The target was a methylated-DNA-[protein]-cysteine S-methyltransferase DNA binding domain-containing protein, possibly just one domain of it.

Target sequence: MTFAEKVYQVVKSIPQGEIMTYRAVAKLAHSPRAFRAVGNVLNKNRDPQIPCHRVIRSDGRLGGYNGGVDKKRFLLKQEGVKI

Starting nanobody binder, numbered sequentially along the chain: QVQLQESGGGLVQAGGSLRLSCAASGNTPNIIMYGWYRQAPGKERELVASITIFGFTDYADSVKGRFTISRDNAKNTVYLQMNSLKPEDTAVYYCAAEDRGGGILFLLEVPEKIYWGQGTQVTVSS

All structures and changes in binding described here were computational predictions, and none was checked by experiment.

The first variant combined Ile32Leu in the binder's CDR1 loop with Phe56Glu and Asp58Arg in CDR2. Ile32 had rested on target Leu28 and Asp58 on target His30, while Phe56 had lain against target Met1, Lys6, Gln9, Ala29 and His30. The substitutions were predicted to weaken binding greatly, and the start remained the running best. No reliable binding arrangement emerged. Replacing a well-packed ring with a charge may have been costly, but the three effects could not be separated.

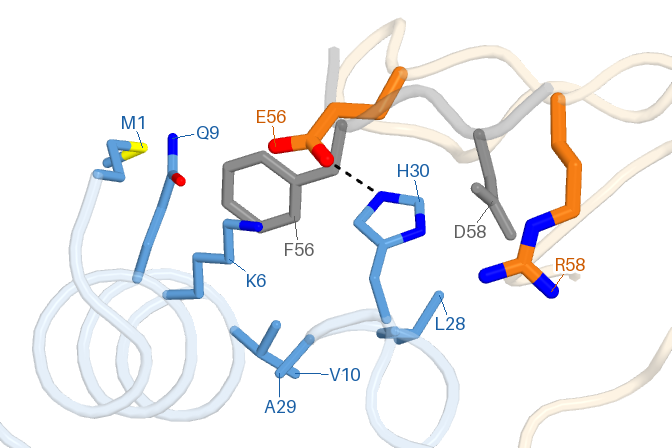
Phe56Glu and Asp58Arg near target Met1, Lys6, Gln9 and His30, with old side chains gray, new ones orange and target residues blue. Dashes in these pictures mark polar contacts in a single prediction; a bond that most other predictions lack is treated as absent in the text.

Next came Ile104Pro, Leu107Trp and Glu112Trp, all in CDR3. Ile104 had only grazed target residues Gly17 to Ile19, Leu107 had brushed target Thr21, and Glu112 had lacked a lasting partner. This variant was predicted to boost binding and became the running best. Pro104 met target Glu18, Trp107 hydrogen-bonded to that glutamate and lay against target Met20, and Trp112 covered target Ala24, Lys27 and Leu28. A few contacts elsewhere were lost, but the broad rings probably buried surface that had gone unused.

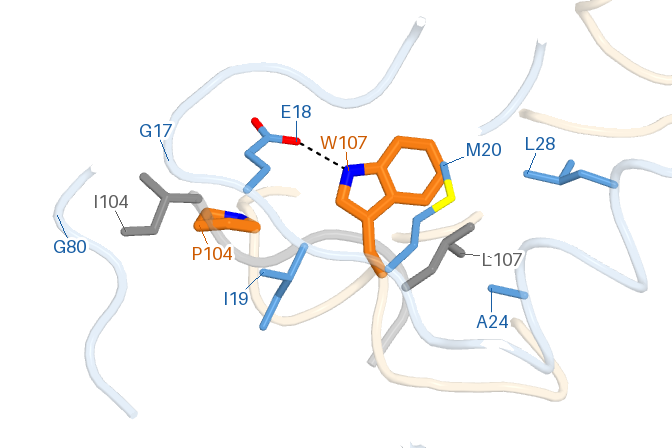
Leu107Trp and Ile104Pro beside target Gly17, Glu18, Ile19 and Met20.

Ile53His and Asp58Asn in CDR2 were then paired with Leu108Phe in CDR3. Ile53 had made no consistent contact, Asp58 had touched target His30, and Leu108 had nestled against target Ile19, Thr21 and Ile56. The set was predicted to diminish binding and was dropped. His53 found no partner, Asn58 stayed on His30, and Phe108 only skimmed Ile19. The rigid ring may have fitted less well than leucine, although that substitution was not tested alone.

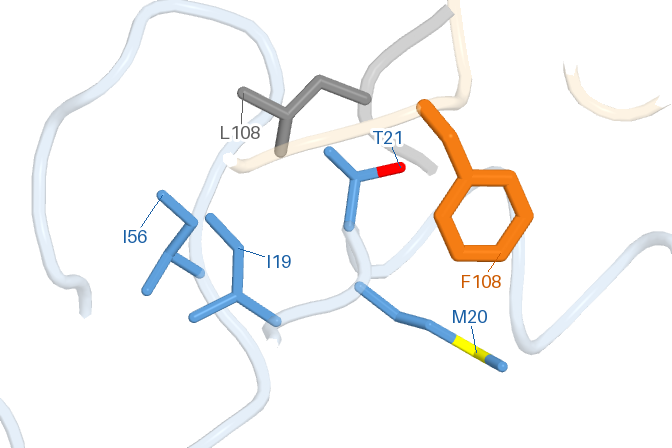
Leu108Phe with target Ile19, Met20, Thr21 and Ile56.

Phe54Val shrank a CDR2 side chain that had spanned target Val10, Ser13 and Leu28. It was predicted to weaken binding, so phenylalanine stayed. The variant could not be placed on the target with confidence. With the neighboring binder residues unchanged, valine was plausibly too short to cover this largely nonpolar patch.

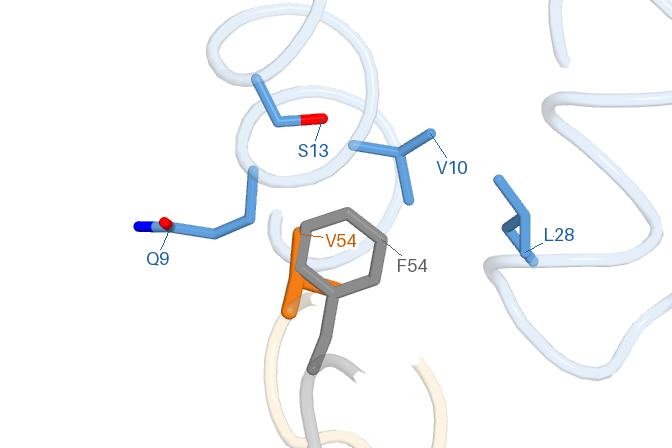
Phe54Val facing target Gln9, Val10, Ser13 and Leu28.

Thr52Val exchanged a hydroxyl for a methyl group in CDR2, where threonine had touched target Leu28 and His30. Binding was predicted to diminish, and the running best stood. Val52 kept both partners, but binder Met33 lost target His30 and binder Pro104 lost target Glu18. A small shift in seating was possible, though these contacts offered no firm explanation.

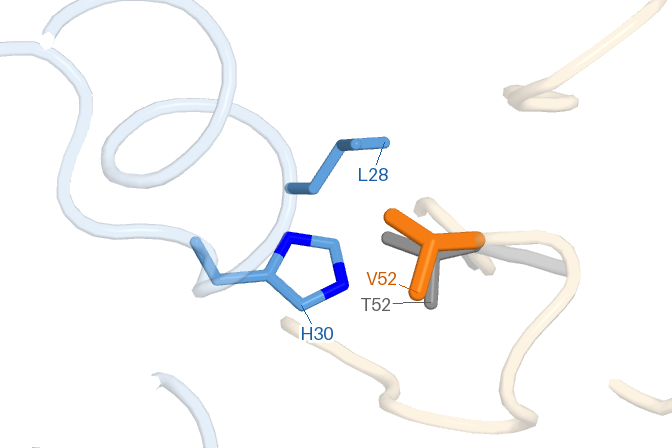
Thr52Val next to target Leu28 and His30.

Ile51Asn altered the adjacent CDR2 residue, which had made only glancing contact with target His30. This variant was predicted to weaken binding and was set aside. Asn51 remained equally peripheral, while His30 traded its contact with binder Met33 for one with binder Phe56. Position 51 often points into a nanobody's core, so a polar group there may have unsettled the loop's support.

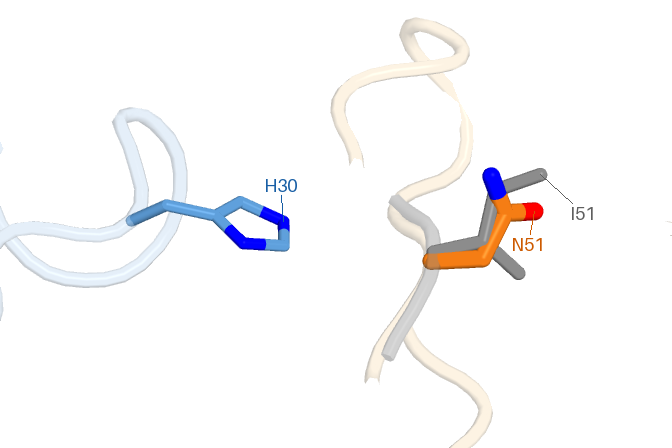
Ile51Asn near target His30.

Trp112Tyr put a smaller aromatic group in CDR3, where tryptophan had covered target Ala24, Lys27 and Leu28. The prediction was for weakened binding, and tryptophan was retained. Tyr112 reached only Lys27. Being aromatic was apparently not enough, as the wider double ring seemed necessary to span this face of the helix.

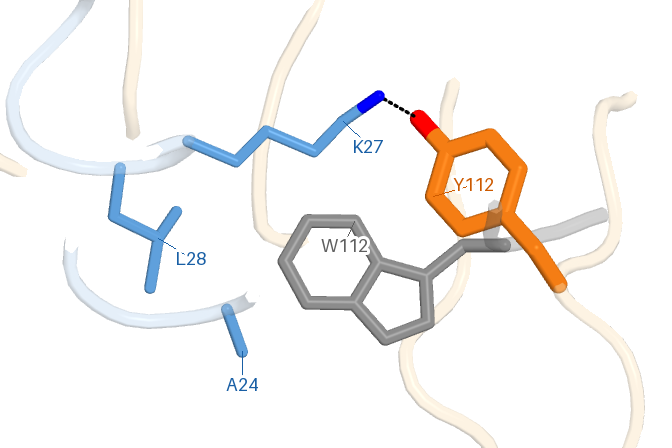
Trp112Tyr against target Ala24, Lys27 and Leu28.

Glu98Gln removed the charge from a CDR3 residue that had formed a salt bridge with target Lys27. It was predicted to diminish binding and was not kept. Gln98 still hydrogen-bonded to the lysine. Because glutamine and glutamate have nearly the same shape, the comparison suggested that the negative charge itself mattered.

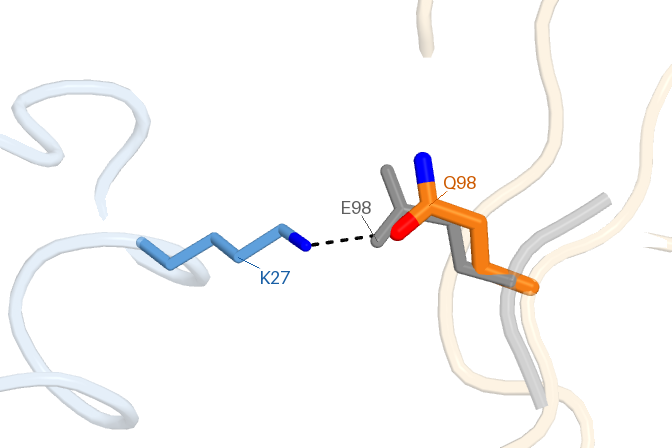
Glu98Gln with target Lys27.

Phe54Asn placed a small polar residue where the CDR2 ring had contacted target Val10, Ser13 and Leu28. Binding was predicted to weaken sharply, leaving the running best unchanged. No dependable model of the complex resulted. Asparagine fared worse than valine had, probably because it gave up nonpolar character as well as size.

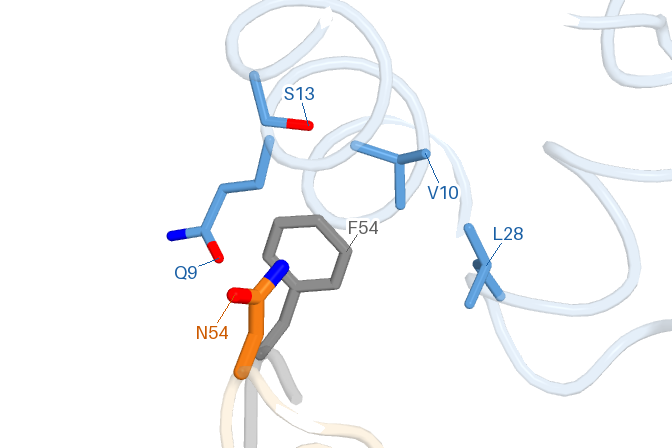
Phe54Asn, laid onto the earlier design's pose, beside target Gln9, Val10, Ser13 and Leu28.

The following variant joined Phe54Val in CDR2 to Trp107Leu and Trp112Asp in CDR3. Phe54 had covered target Val10, Ser13 and Leu28, Trp107 had engaged target Glu18 and Met20, and Trp112 had lain across target Ala24, Lys27 and Leu28. Together they were predicted to diminish binding severely and were discarded. The binder's placement became uncertain. Removing three large rings presumably sacrificed much buried surface, though the share of each was unknown.

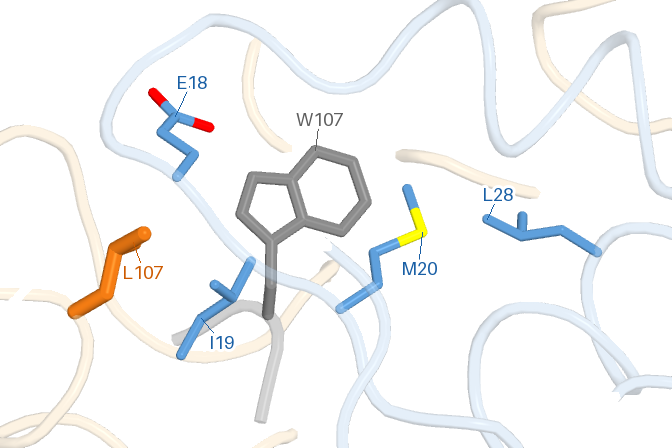
Trp107Leu, overlaid on the earlier design's pose, with target Glu18, Ile19, Met20 and Leu28.

Phe56Met introduced a flexible chain into CDR2. Phenylalanine had pressed against target Met1, Lys6 and Gln9, with its backbone hydrogen-bonded to target His30. The substitution was predicted to weaken binding greatly and went no further. There was no trustworthy pose to inspect. Methionine is also hydrophobic, so the site may have depended on a more defined shape than its unbranched chain supplied.

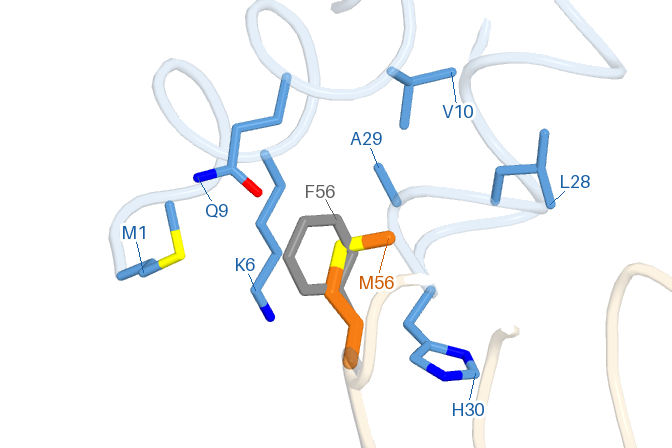
Phe56Met, superimposed on the earlier design's pose, among target Met1, Lys6, Gln9 and His30.

Glu98Tyr replaced the CDR3 salt-bridge partner of target Lys27 with a bulky neutral ring. This was predicted to diminish binding sharply, and glutamate stayed. The modelled complex was too uncertain to assign contacts. Like glutamine, tyrosine lacked the charge, and its larger penalty may have come from crowding or from losing the hydrogen bond too.

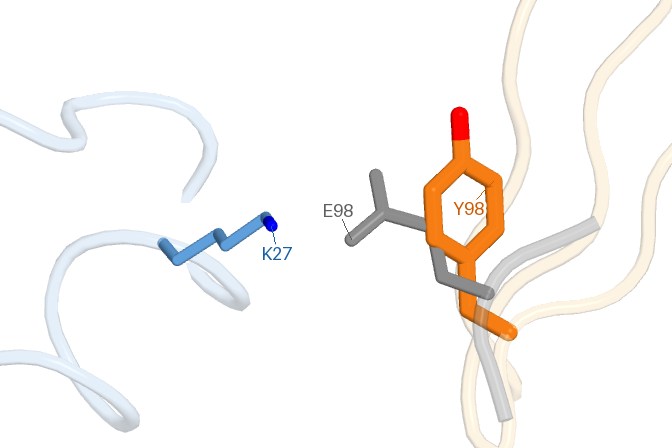
Glu98Tyr near target Lys27.

Ile32Val, Phe54Trp and Leu108Phe changed one residue in each CDR. Ile32 had touched target Leu28, Phe54 had touched target Val10, Ser13 and Leu28, and Leu108 had touched target Ile19, Thr21 and Ile56. The combination was predicted to weaken binding and was not adopted. Val32 kept its partner and Trp54 added target Gln9, but Phe108 left all of leucine's partners for target Gly60. Phe108 had now missed that patch twice, making it a plausible but unproven cause.

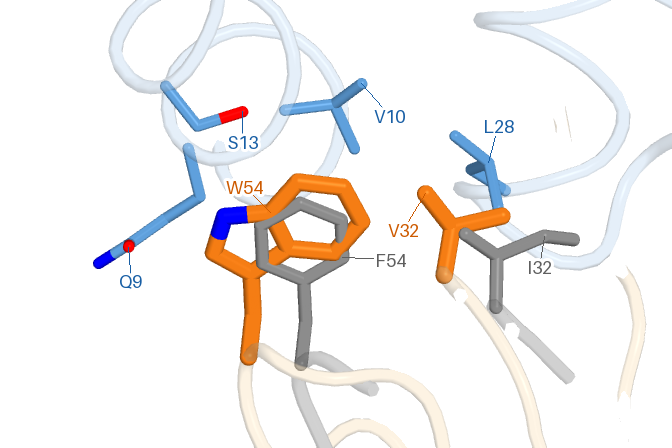
Phe54Trp and Ile32Val with target Gln9, Val10, Ser13 and Leu28.

Phe56Val shortened the CDR2 residue that had packed against target Met1, Lys6 and Gln9 and bonded through its backbone to target His30. Binding was predicted to diminish, so the running best held. The variant's position on the target was unresolved. Valine branches close to the backbone and may have lacked the reach to fill the site.

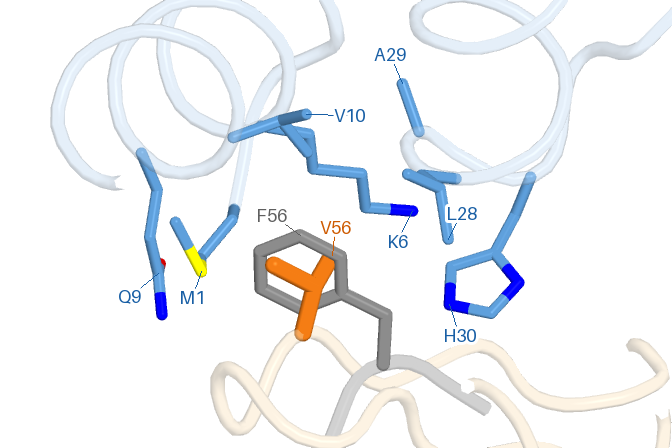
Phe56Val surrounded by target Met1, Lys6, Gln9 and His30.

Ile53His, Phe54Val and Phe56Leu were then made together in CDR2. Ile53 had no regular partner, Phe54 had covered target Val10, Ser13 and Leu28, and Phe56 had met target Met1, Lys6, Gln9 and His30. The trio was predicted to strengthen binding and became the running best. His53 hydrogen-bonded to Ser13, Val54 packed against Gln9 and bonded to it through the backbone, and Leu56 preserved phenylalanine's contacts.

Phe54Val alone had been unfavorable, and His53 had previously found no partner, so the substitutions probably cooperated. The smaller residue at 54 may have let histidine approach Ser13, while leucine, branching at the same atom as phenylalanine, could mimic its shape.

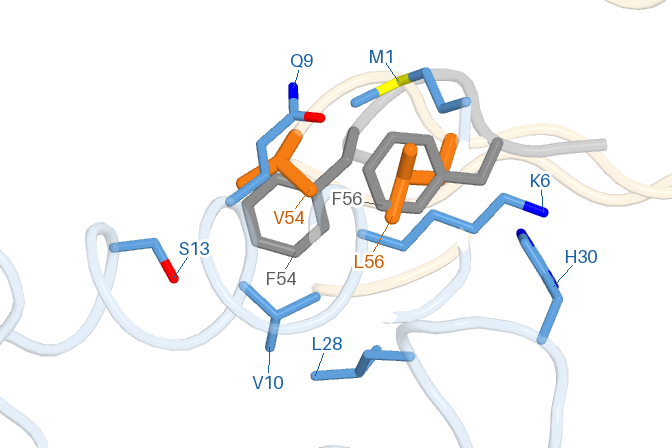
Phe56Leu and Phe54Val with target Met1, Lys6, Gln9, Ser13 and His30.

Trp112Arg put a positive charge in CDR3, where the ring still lay over target Ala24, Lys27 and Leu28. It was predicted to weaken binding and was rejected. Arg112 made no persistent contact. As with tyrosine, lost coverage was a likely cause, perhaps compounded here by repulsion from Lys27.

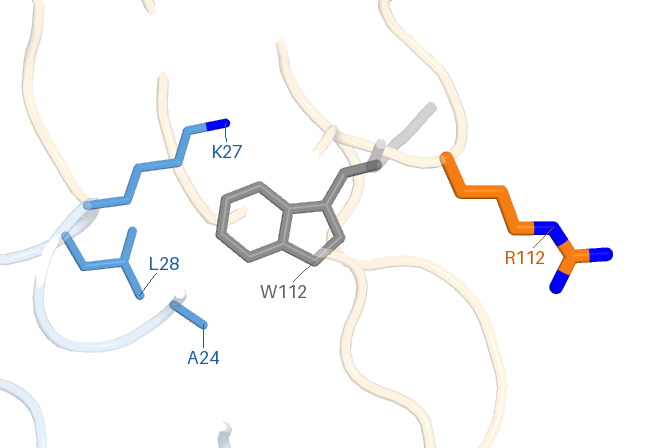
Trp112Arg beside target Ala24, Lys27 and Leu28.

Another variant combined Met33Leu in CDR1 with Glu98Ile and Trp107Lys in CDR3. In the running best, Met33 had touched target Lys27 and Leu28, Glu98 had paired with Lys27, and Trp107 had rested on target Ile19 and Met20. Binding was predicted to diminish greatly, and none of the three was kept. No credible arrangement was found. Losing the salt bridge fitted the earlier results at position 98, but the other substitutions could also have contributed.

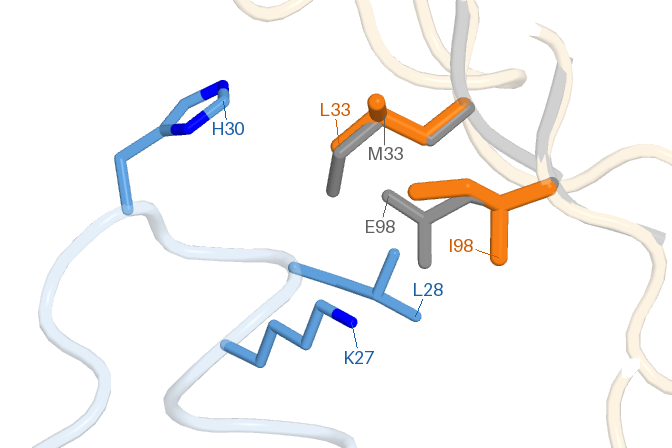
Met33Leu and Glu98Ile, placed on the earlier design's pose, near target Lys27, Leu28 and His30.

Thr52Val was revisited within the altered CDR2, where threonine still touched target Leu28 and His30. This time it was predicted to boost binding, and it entered the running best. Val52 contacted only Leu28, which binder His53 now also reached, while binder Met33 withdrew from Lys27 and Leu28. The changed loop may have seated a nonpolar group more comfortably against Leu28. The same substitution had thus given opposite predictions with different neighbors.

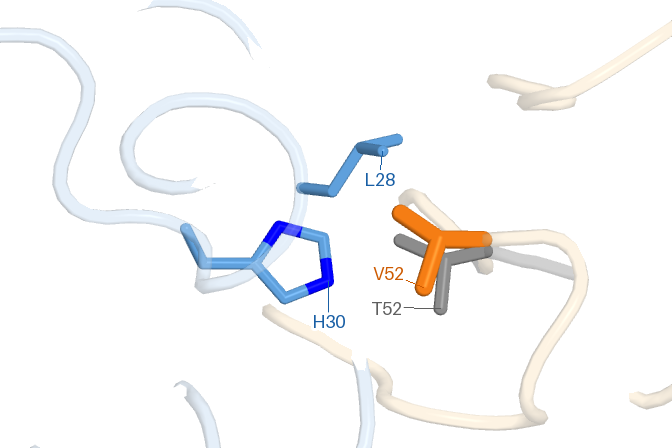
Thr52Val in the altered loop, with target Leu28 and His30.

That variant was the best overall, carrying Thr52Val, Ile53His, Phe54Val, Phe56Leu, Ile104Pro, Leu107Trp and Glu112Trp. It was predicted to strengthen binding greatly relative to the start, although confidence in its modelled interface was only moderate.

Final binder sequence: QVQLQESGGGLVQAGGSLRLSCAASGNTPNIIMYGWYRQAPGKERELVASIVHVGLTDYADSVKGRFTISRDNAKNTVYLQMNSLKPEDTAVYYCAAEDRGGGPLFWLEVPWKIYWGQGTQVTVSS

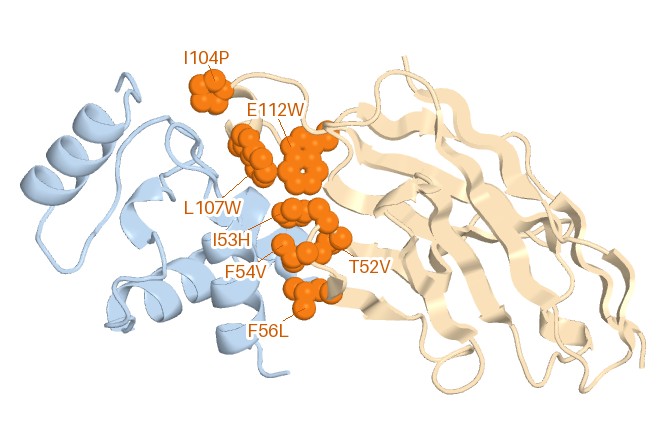
The final complex, with the target pale blue, the binder pale orange and side chains differing from the start shown as orange spheres.

The predictions favored a binder that surrounded target Leu28 with Ile32, Val52, His53 and Trp112, the last also spanning target Ala24 and Lys27. They favored a negative charge at binder position 98 to pair with Lys27. The final model also had a salt bridge from binder Arg100 to target Glu18 and placed binder Trp107 on target Ile19, though neither binder residue was tested alone.

In CDR2, the predictions favored His53, Val54 and Leu56 as a set, with hydrogen bonds to target Ser13, Gln9 and His30, respectively, and leucine packed against target Met1, Lys6 and Gln9. Val52 was favored only after that set was present. The predictions argued against neutral residues at binder position 98, smaller or charged ones at 112, asparagine at 51 or 54, methionine or valine at 56, and, less certainly, phenylalanine at 108. They also cautioned against shrinking position 54 without adjusting its neighbors.